# Mutating a minibinder against bacterial NIF3

The target is NGG1p interacting factor NIF3, from bacteria.

Target sequence: METQNVKLVIYVPLTHADNIRKALGEAGAGKLGNYDFCSFSSRGIGRFRGNEKSNPTIGKRGKIASVEEEKIETIVPRKILKQVIEKAKAVHPYEEMAFDVYAVEDM

Starting binder sequence: GLSKEEKKKIVKEAIEEAKEKIKEKVKEIRKKEYKNEDELFNAFVNAYIAVVGDVKTFLAKYNFKDEVKIVKKFIKEKLQEEYDKELKKLQ

Here is the predicted structure of the unmutated complex.
Amino acid sequence: METQNVKLVIYVPLTHADNIRKALGEAGAGKLGNYDFCSFSSRGIGRFRGNEKSNPTIGKRGKIASVEEEKIETIVPRKILKQVIEKAKAVHPYEEMAFDVYAVEDM
Amino acid sequence: GLSKEEKKKIVKEAIEEAKEKIKEKVKEIRKKEYKNEDELFNAFVNAYIAVVGDVKTFLAKYNFKDEVKIVKKFIKEKLQEEYDKELKKLQ
Repeated sequence: METQNVKLVIYVPLTHADNIRKALGEAGAGKLGNYDFCSFSSRGIGRFRGNEKSNPTIGKRGKIASVEEEKIETIVPRKILKQVIEKAKAVHPYEEMAFDVYAVEDM
Repeated sequence: GLSKEEKKKIVKEAIEEAKEKIKEKVKEIRKKEYKNEDELFNAFVNAYIAVVGDVKTFLAKYNFKDEVKIVKKFIKEKLQEEYDKELKKLQ
């Protein structure tokens, strides 16, 4: 029993990574001992191609876009996970926020 | 809560800010030379993402959702116009 944490991973354009970190921390993610707003980030290149059903950015060429992104990782209590995800989505520049949730062992 | 008039004023402000950011992004794009359409396309996709992200962050404090769609449509239309102009220069 307890407040089980999960690992939340979000991919966000580099230009708005700070906005995501702020939203995550304000919603209660990233608490570790006497610290809050904790996260880890790595940089990479996000690639995607929209289809005709997406809200296309520019034209509908079916072209691959490349965007510099951060992969932001943080811990989140499961009971607030939905709220945390919704807060992040609200400031995320994409129509669909790429994210994953992983169970973590309680050691 | 916010009145209908107050909401329209905030959306108008977001559109004006988006206009200025679009002008800045297009100016930066015009300073560069592009080898092909894919590089130009990528530059405009990145511009769209940056402007939309700023607008969503601004409007998020008002919990606006339908209003975000209005401003996104404006941004898309403006950047599409500029993309088409620059694409013709490559061709």

Nothing was measured in the lab, so every structure and every change in binding described here is a computed prediction.

## Helix 2 and the target's Ile58 loop

The first candidate combined F44Y and V45M, and the modelled complex held together about as well as before. In the binder's second helix, Phe44 had rested on the target's Ile58 and Val45 on its Ala65. Tyr44 only grazed Ile58, while Met45 took up packing there, so the two changes may have offset each other. The starting design remained the running best.

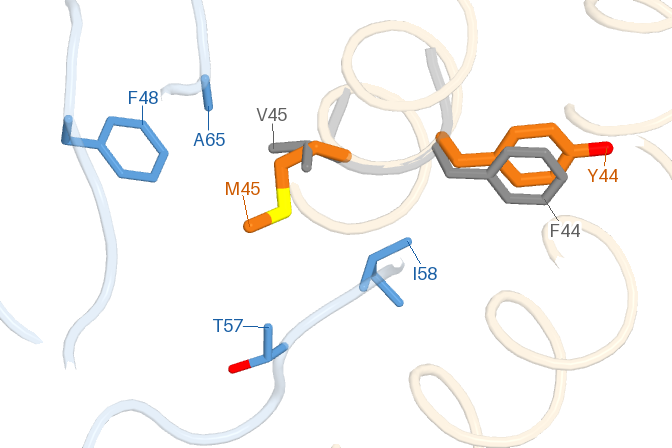
F44Y and V45M near the target's Phe48, Thr57, Ile58 and Ala65, with old side chains in gray, new ones in orange and target residues in blue. Dashes in these pictures mark polar contacts in a single prediction; the text follows the consensus of the predictions, so the two can differ.

In the F41W variant, the predicted interaction with the target was strengthened. The binder's Phe41 had packed against the target's Ile58, Lys63 and Ala65. Tryptophan kept those partners, reached Ile64 and hydrogen-bonded to the backbone of Ile58. Its larger ring, with an NH that phenylalanine lacks, probably suited this mix of greasy side chains and exposed backbone. This became the running best.

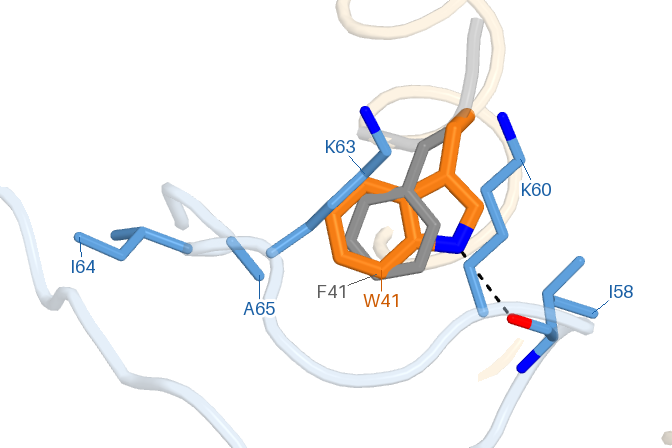
F41W beside the target's Ile58, Lys60, Lys63, Ile64 and Ala65.

All told, the next variant, W41F with K76A, was predicted to bind more weakly. Restoring phenylalanine gave up the Ile58 hydrogen bond and the Ile64 contact. On the binder's third helix, Lys76 had hydrogen-bonded to the target's Asn55 and the backbone of Pro56, whereas alanine merely sat against Pro56. Losing tryptophan likely explained at least part of the drop, leaving the lysine's share unclear. Neither mutation was kept.

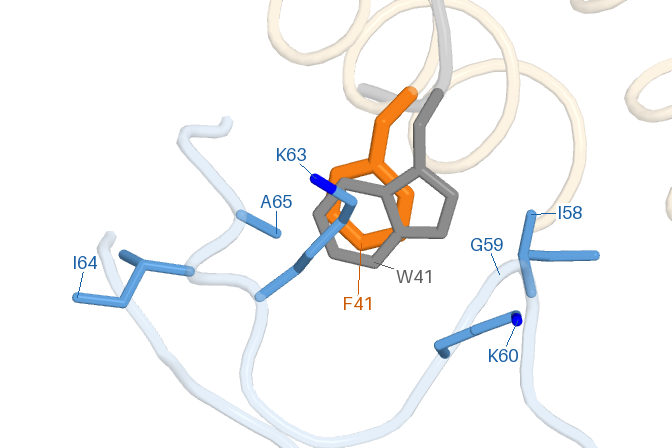
W41F beside the target's Ile58, Gly59, Lys60, Lys63, Ile64 and Ala65.

With Y48F and K72R in place, predicted binding was stronger than for the running best. The binder's residue 48 lay against the target's Thr57 with or without its hydroxyl. On helix 3, Arg72 preserved the lysine's salt bridge to the target's Glu95 and added hydrogen bonds to Asn55, along with packing on both. Arginine's broad, charged tip can serve several partners at once, but neither mutation was tested alone, so the credit could not be divided. Both were carried forward.

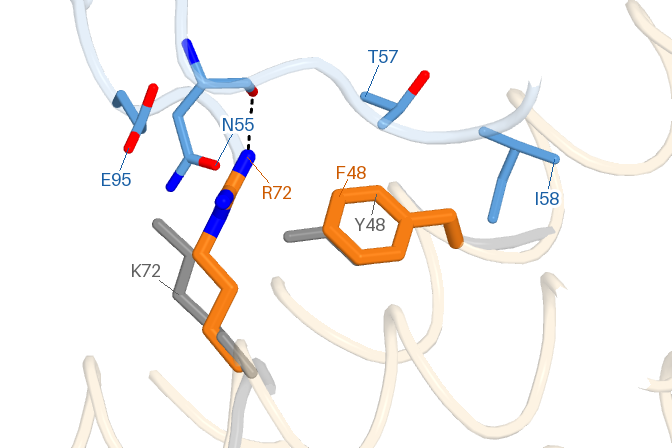
Y48F and K72R with the target's Asn55, Thr57, Ile58 and Glu95.

Owing to N42F and F44K together, the complex was predicted to weaken sharply, and the binder could no longer be placed reliably. Its Asn42 had hydrogen-bonded to the backbone of the target's Ser66, which a phenylalanine side chain cannot do. Lysine, meanwhile, put a charge where Phe44 had met the hydrophobic Ile58. Either could have done the damage, and both were discarded.

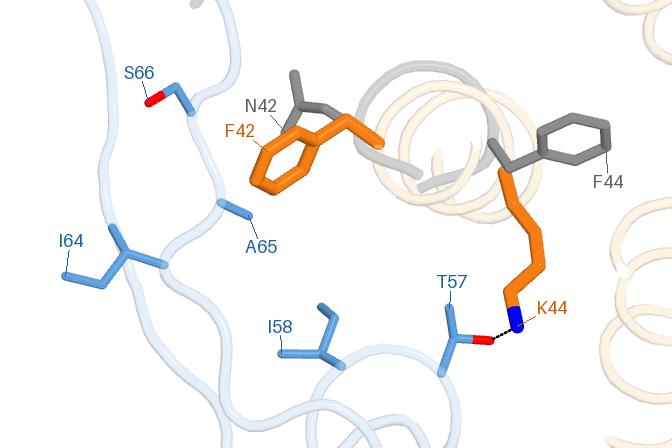
N42F and F44K near the target's Thr57, Ile58, Ile64, Ala65 and Ser66.

## Along helix 2, between the target's His16 and Ala65

In the D54E variant, the modelled interaction was greatly weakened. The binder's Asp54 had hydrogen-bonded to the target's His16 through both backbone and side chain, and glutamate retained only the backbone bond. With the charge unchanged, the extra carbon probably put the carboxylate out of position. Asp54 stayed.

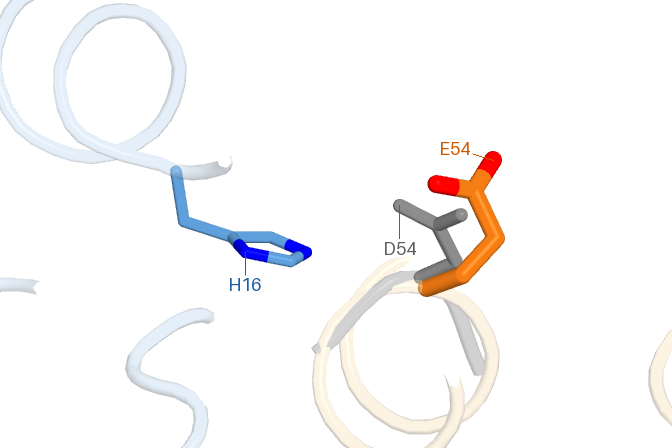
D54E next to the target's His16.

All told, the candidate carrying W41D and A50Q was expected to bind more weakly. Asp41 touched only the target's Lys63, abandoning Ile58, Ile64 and Ala65. Gln50 packed against the target's Thr15, where Ala50 had made a backbone hydrogen bond to His16. Losing the large ring was a plausible cause, though the glutamine's effect could not be separated from it. The pair was dropped.

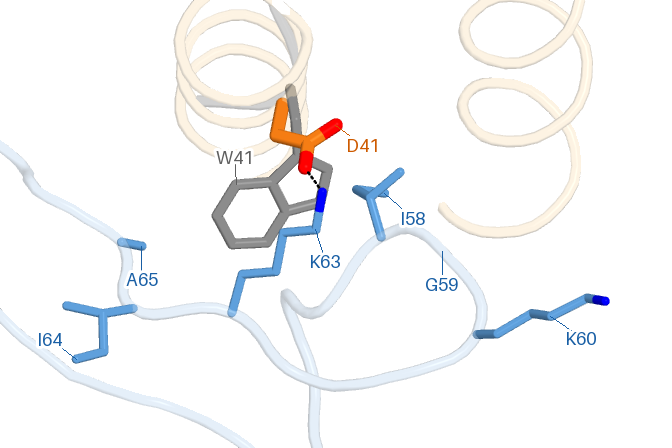
W41D among the target's Ile58, Gly59, Lys60, Lys63, Ile64 and Ala65.

With V45I in place, predicted binding was about the same as for the running best. By now the binder's Val45 only brushed the target's Phe48, Thr57 and Ala65. The longer isoleucine settled against Thr57, but the binder's Trp41 lost its packing on Ile58, so contacts seemed to be traded with little net gain. Valine was retained.

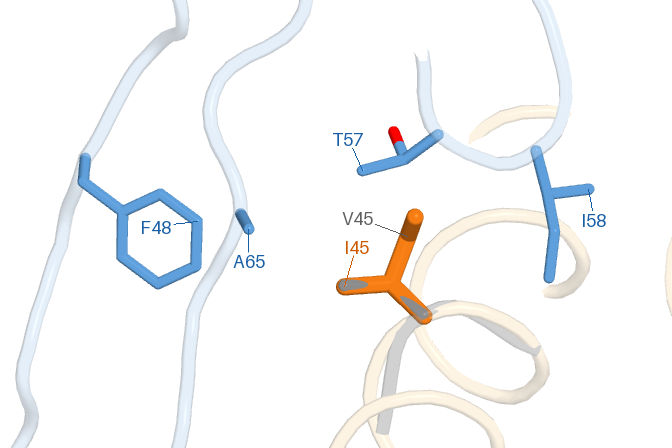
V45I near the target's Phe48, Thr57, Ile58 and Ala65.

Owing to D54H, the computed complex became much weaker. Like glutamate, histidine kept the backbone hydrogen bond to the target's His16 and lost the one from the side chain. Two very different replacements had the same effect, suggesting that this spot needed aspartate's particular reach and geometry. The running best was unchanged.

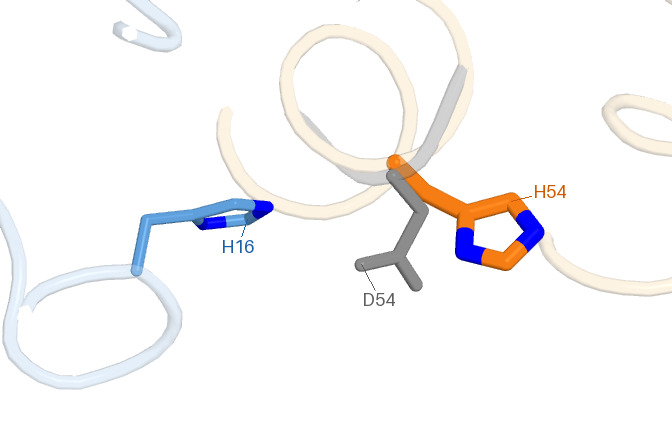
D54H next to the target's His16.

## The surface around the target's Asn19 and Val91

In the T57V variant, the interaction was predicted to strengthen. The binder's Thr57 had hydrogen-bonded to the target's Asn19. Valine, nearly the same shape but with a methyl in place of the hydroxyl, packed against both Asn19 and the target's Val91. Hydrophobic contact was apparently worth more here than a hydrogen bond that water could also supply. This became the running best.

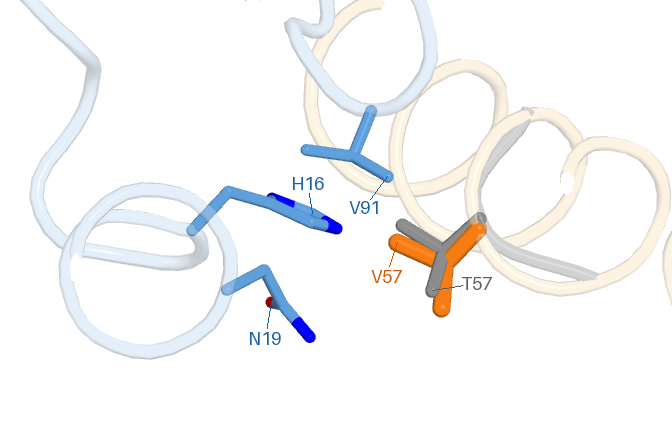
T57V with the target's His16, Asn19 and Val91.

All told, the G53N variant was predicted to bind far more weakly, and it yielded no trustworthy arrangement of the complex. The binder's Gly53 had lightly touched the target's His16, Val91 and Pro93. Glycine lets a helix lie very close to its partner, and asparagine may simply not have fitted. It was not adopted.

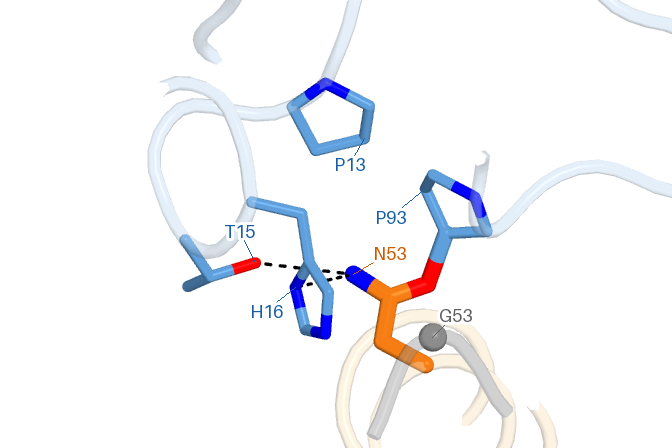
G53N near the target's Pro13, Thr15, His16 and Pro93.

With G53Y in place, modelled binding was far weaker than for the running best, again with no dependable placement of the binder. An aromatic ring might in principle have packed on the target's Val91 or Pro93, but it fared as poorly as the smaller, polar asparagine. That pointed to a lack of room, and Gly53 stayed.

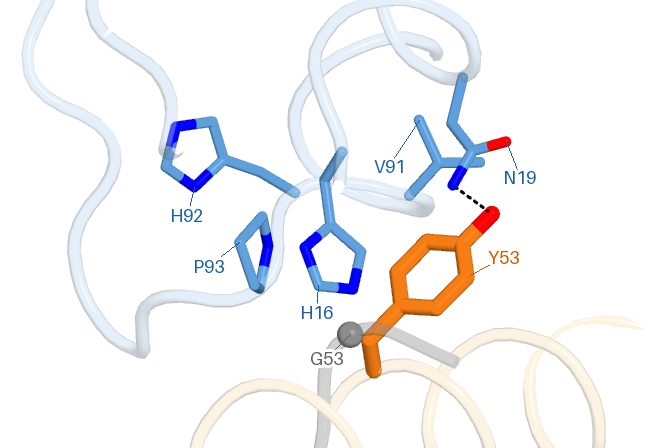
G53Y near the target's His16, Asn19, Val91, His92 and Pro93.

## The target's Lys60 and Ser66

After E37M, the predicted complex stayed about as strong as before. The binder's Glu37 had formed a salt bridge with the target's Lys60, while methionine found no lasting partner. Charge pairs exposed to water often contribute little, which may have been the case here. The mutation was not carried forward.

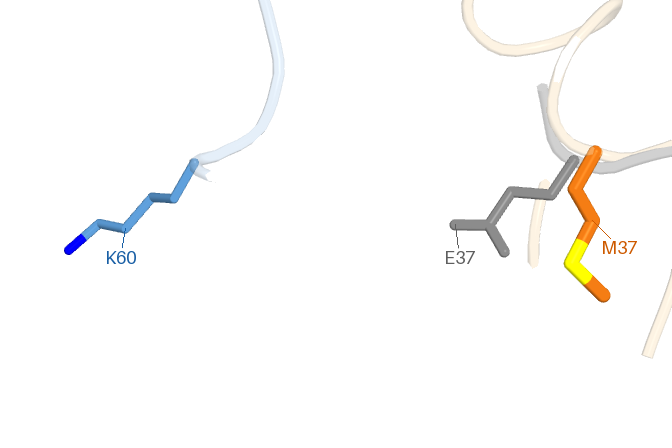
E37M beside the target's Lys60.

In the N46Q variant, the computed interaction was weakened. The binder's Asn46 had hydrogen-bonded to the backbone of Ser66, in a strand of the target, whereas glutamine only skimmed Ser66 and Val67. The amide group was the same, so the longer side chain probably could not aim it at that fixed backbone partner. Asn46 was kept.

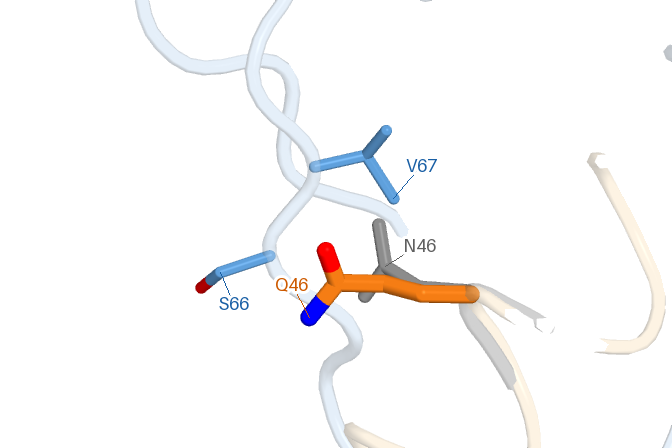
N46Q by the target's Ser66 and Val67.

## Helix 3 against the target's Ile58 loop

All told, the variant with L79V and Q80D was predicted to bind much as the running best did. The binder's Gln80 had packed on the target's Ile58 and hydrogen-bonded to the backbone of Gly59, and the shorter aspartate hardly reached the loop. Val79, however, made firmer contact with Ile58 than leucine had. The changes may have cancelled, or neither may have mattered much. The running best stood.

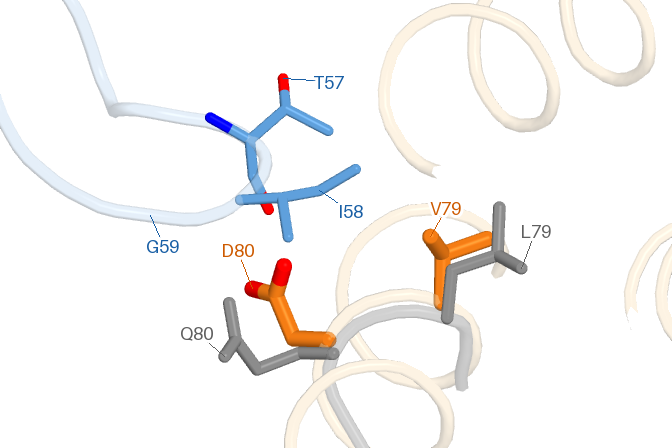
L79V and Q80D near the target's Thr57, Ile58 and Gly59.

With Y83L in place, expected binding was about the same as for the running best. The binder's Tyr83 had leaned on the target's Ile58, and leucine made no consistent contact. The binder's Phe48 picked up packing on Ile58, perhaps making up the difference. Tyrosine was retained.

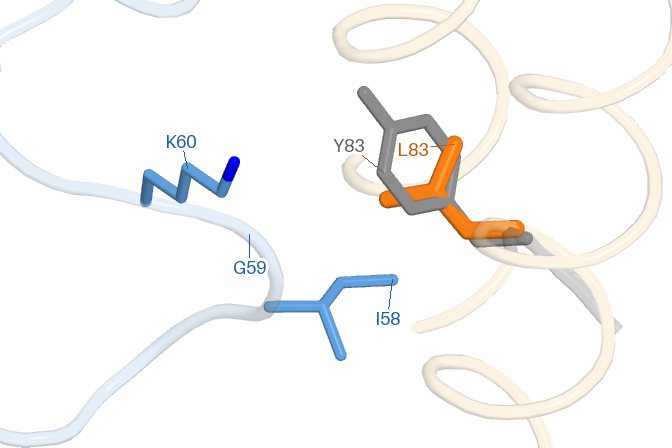
Y83L near the target's Ile58, Gly59 and Lys60.

## The whole interface

The best design overall carried F41W, Y48F, T57V and K72R. It was predicted to bind far better than the starting design, with a confidently modelled interface.

Final binder sequence: GLSKEEKKKIVKEAIEEAKEKIKEKVKEIRKKEYKNEDELWNAFVNAFIAVVGDVKVFLAKYNFKDEVKIVRKFIKEKLQEEYDKELKKLQ

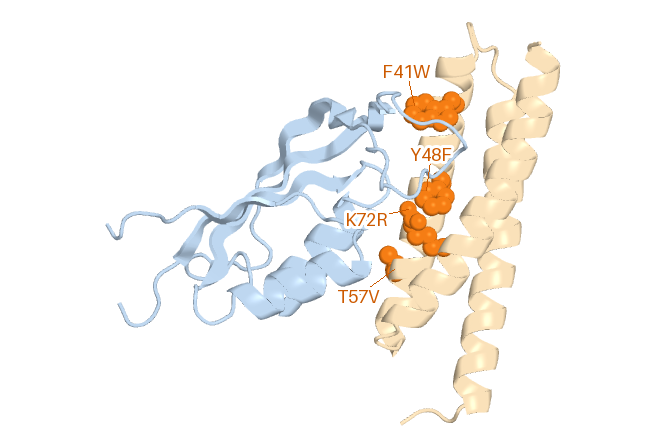
The whole final complex, with the target in pale blue, the binder in pale orange and side chains that differ from the start as orange spheres.

The predictions favor a binder whose second helix carries most of the interface. They favor tryptophan at binder position 41, spread across the target's Ile58, Lys63, Ile64 and Ala65, and a compact hydrophobic valine at 57, against the target's Asn19 and Val91. Short polar side chains suit the hydrogen-bonding sites, with Asp54 meeting the target's His16 and Asn46 meeting its Ser66 backbone. Position 53 appears to need glycine.

The binder's Asn42 with Phe44, and Phe48 with Arg72, are supported only as pairs, while the role of Lys76 was never isolated. Ile49 and Lys56 also contact the target, around its Pro93 and Tyr94, but were never varied. Binder positions 37, 45, 79, 80 and 83 look more forgiving, at least for the replacements tried.

The predictions argue against adding a side chain at 53, shrinking the ring at 41, or lengthening the side chains at 46 and 54, even when the replacement keeps the same chemical group.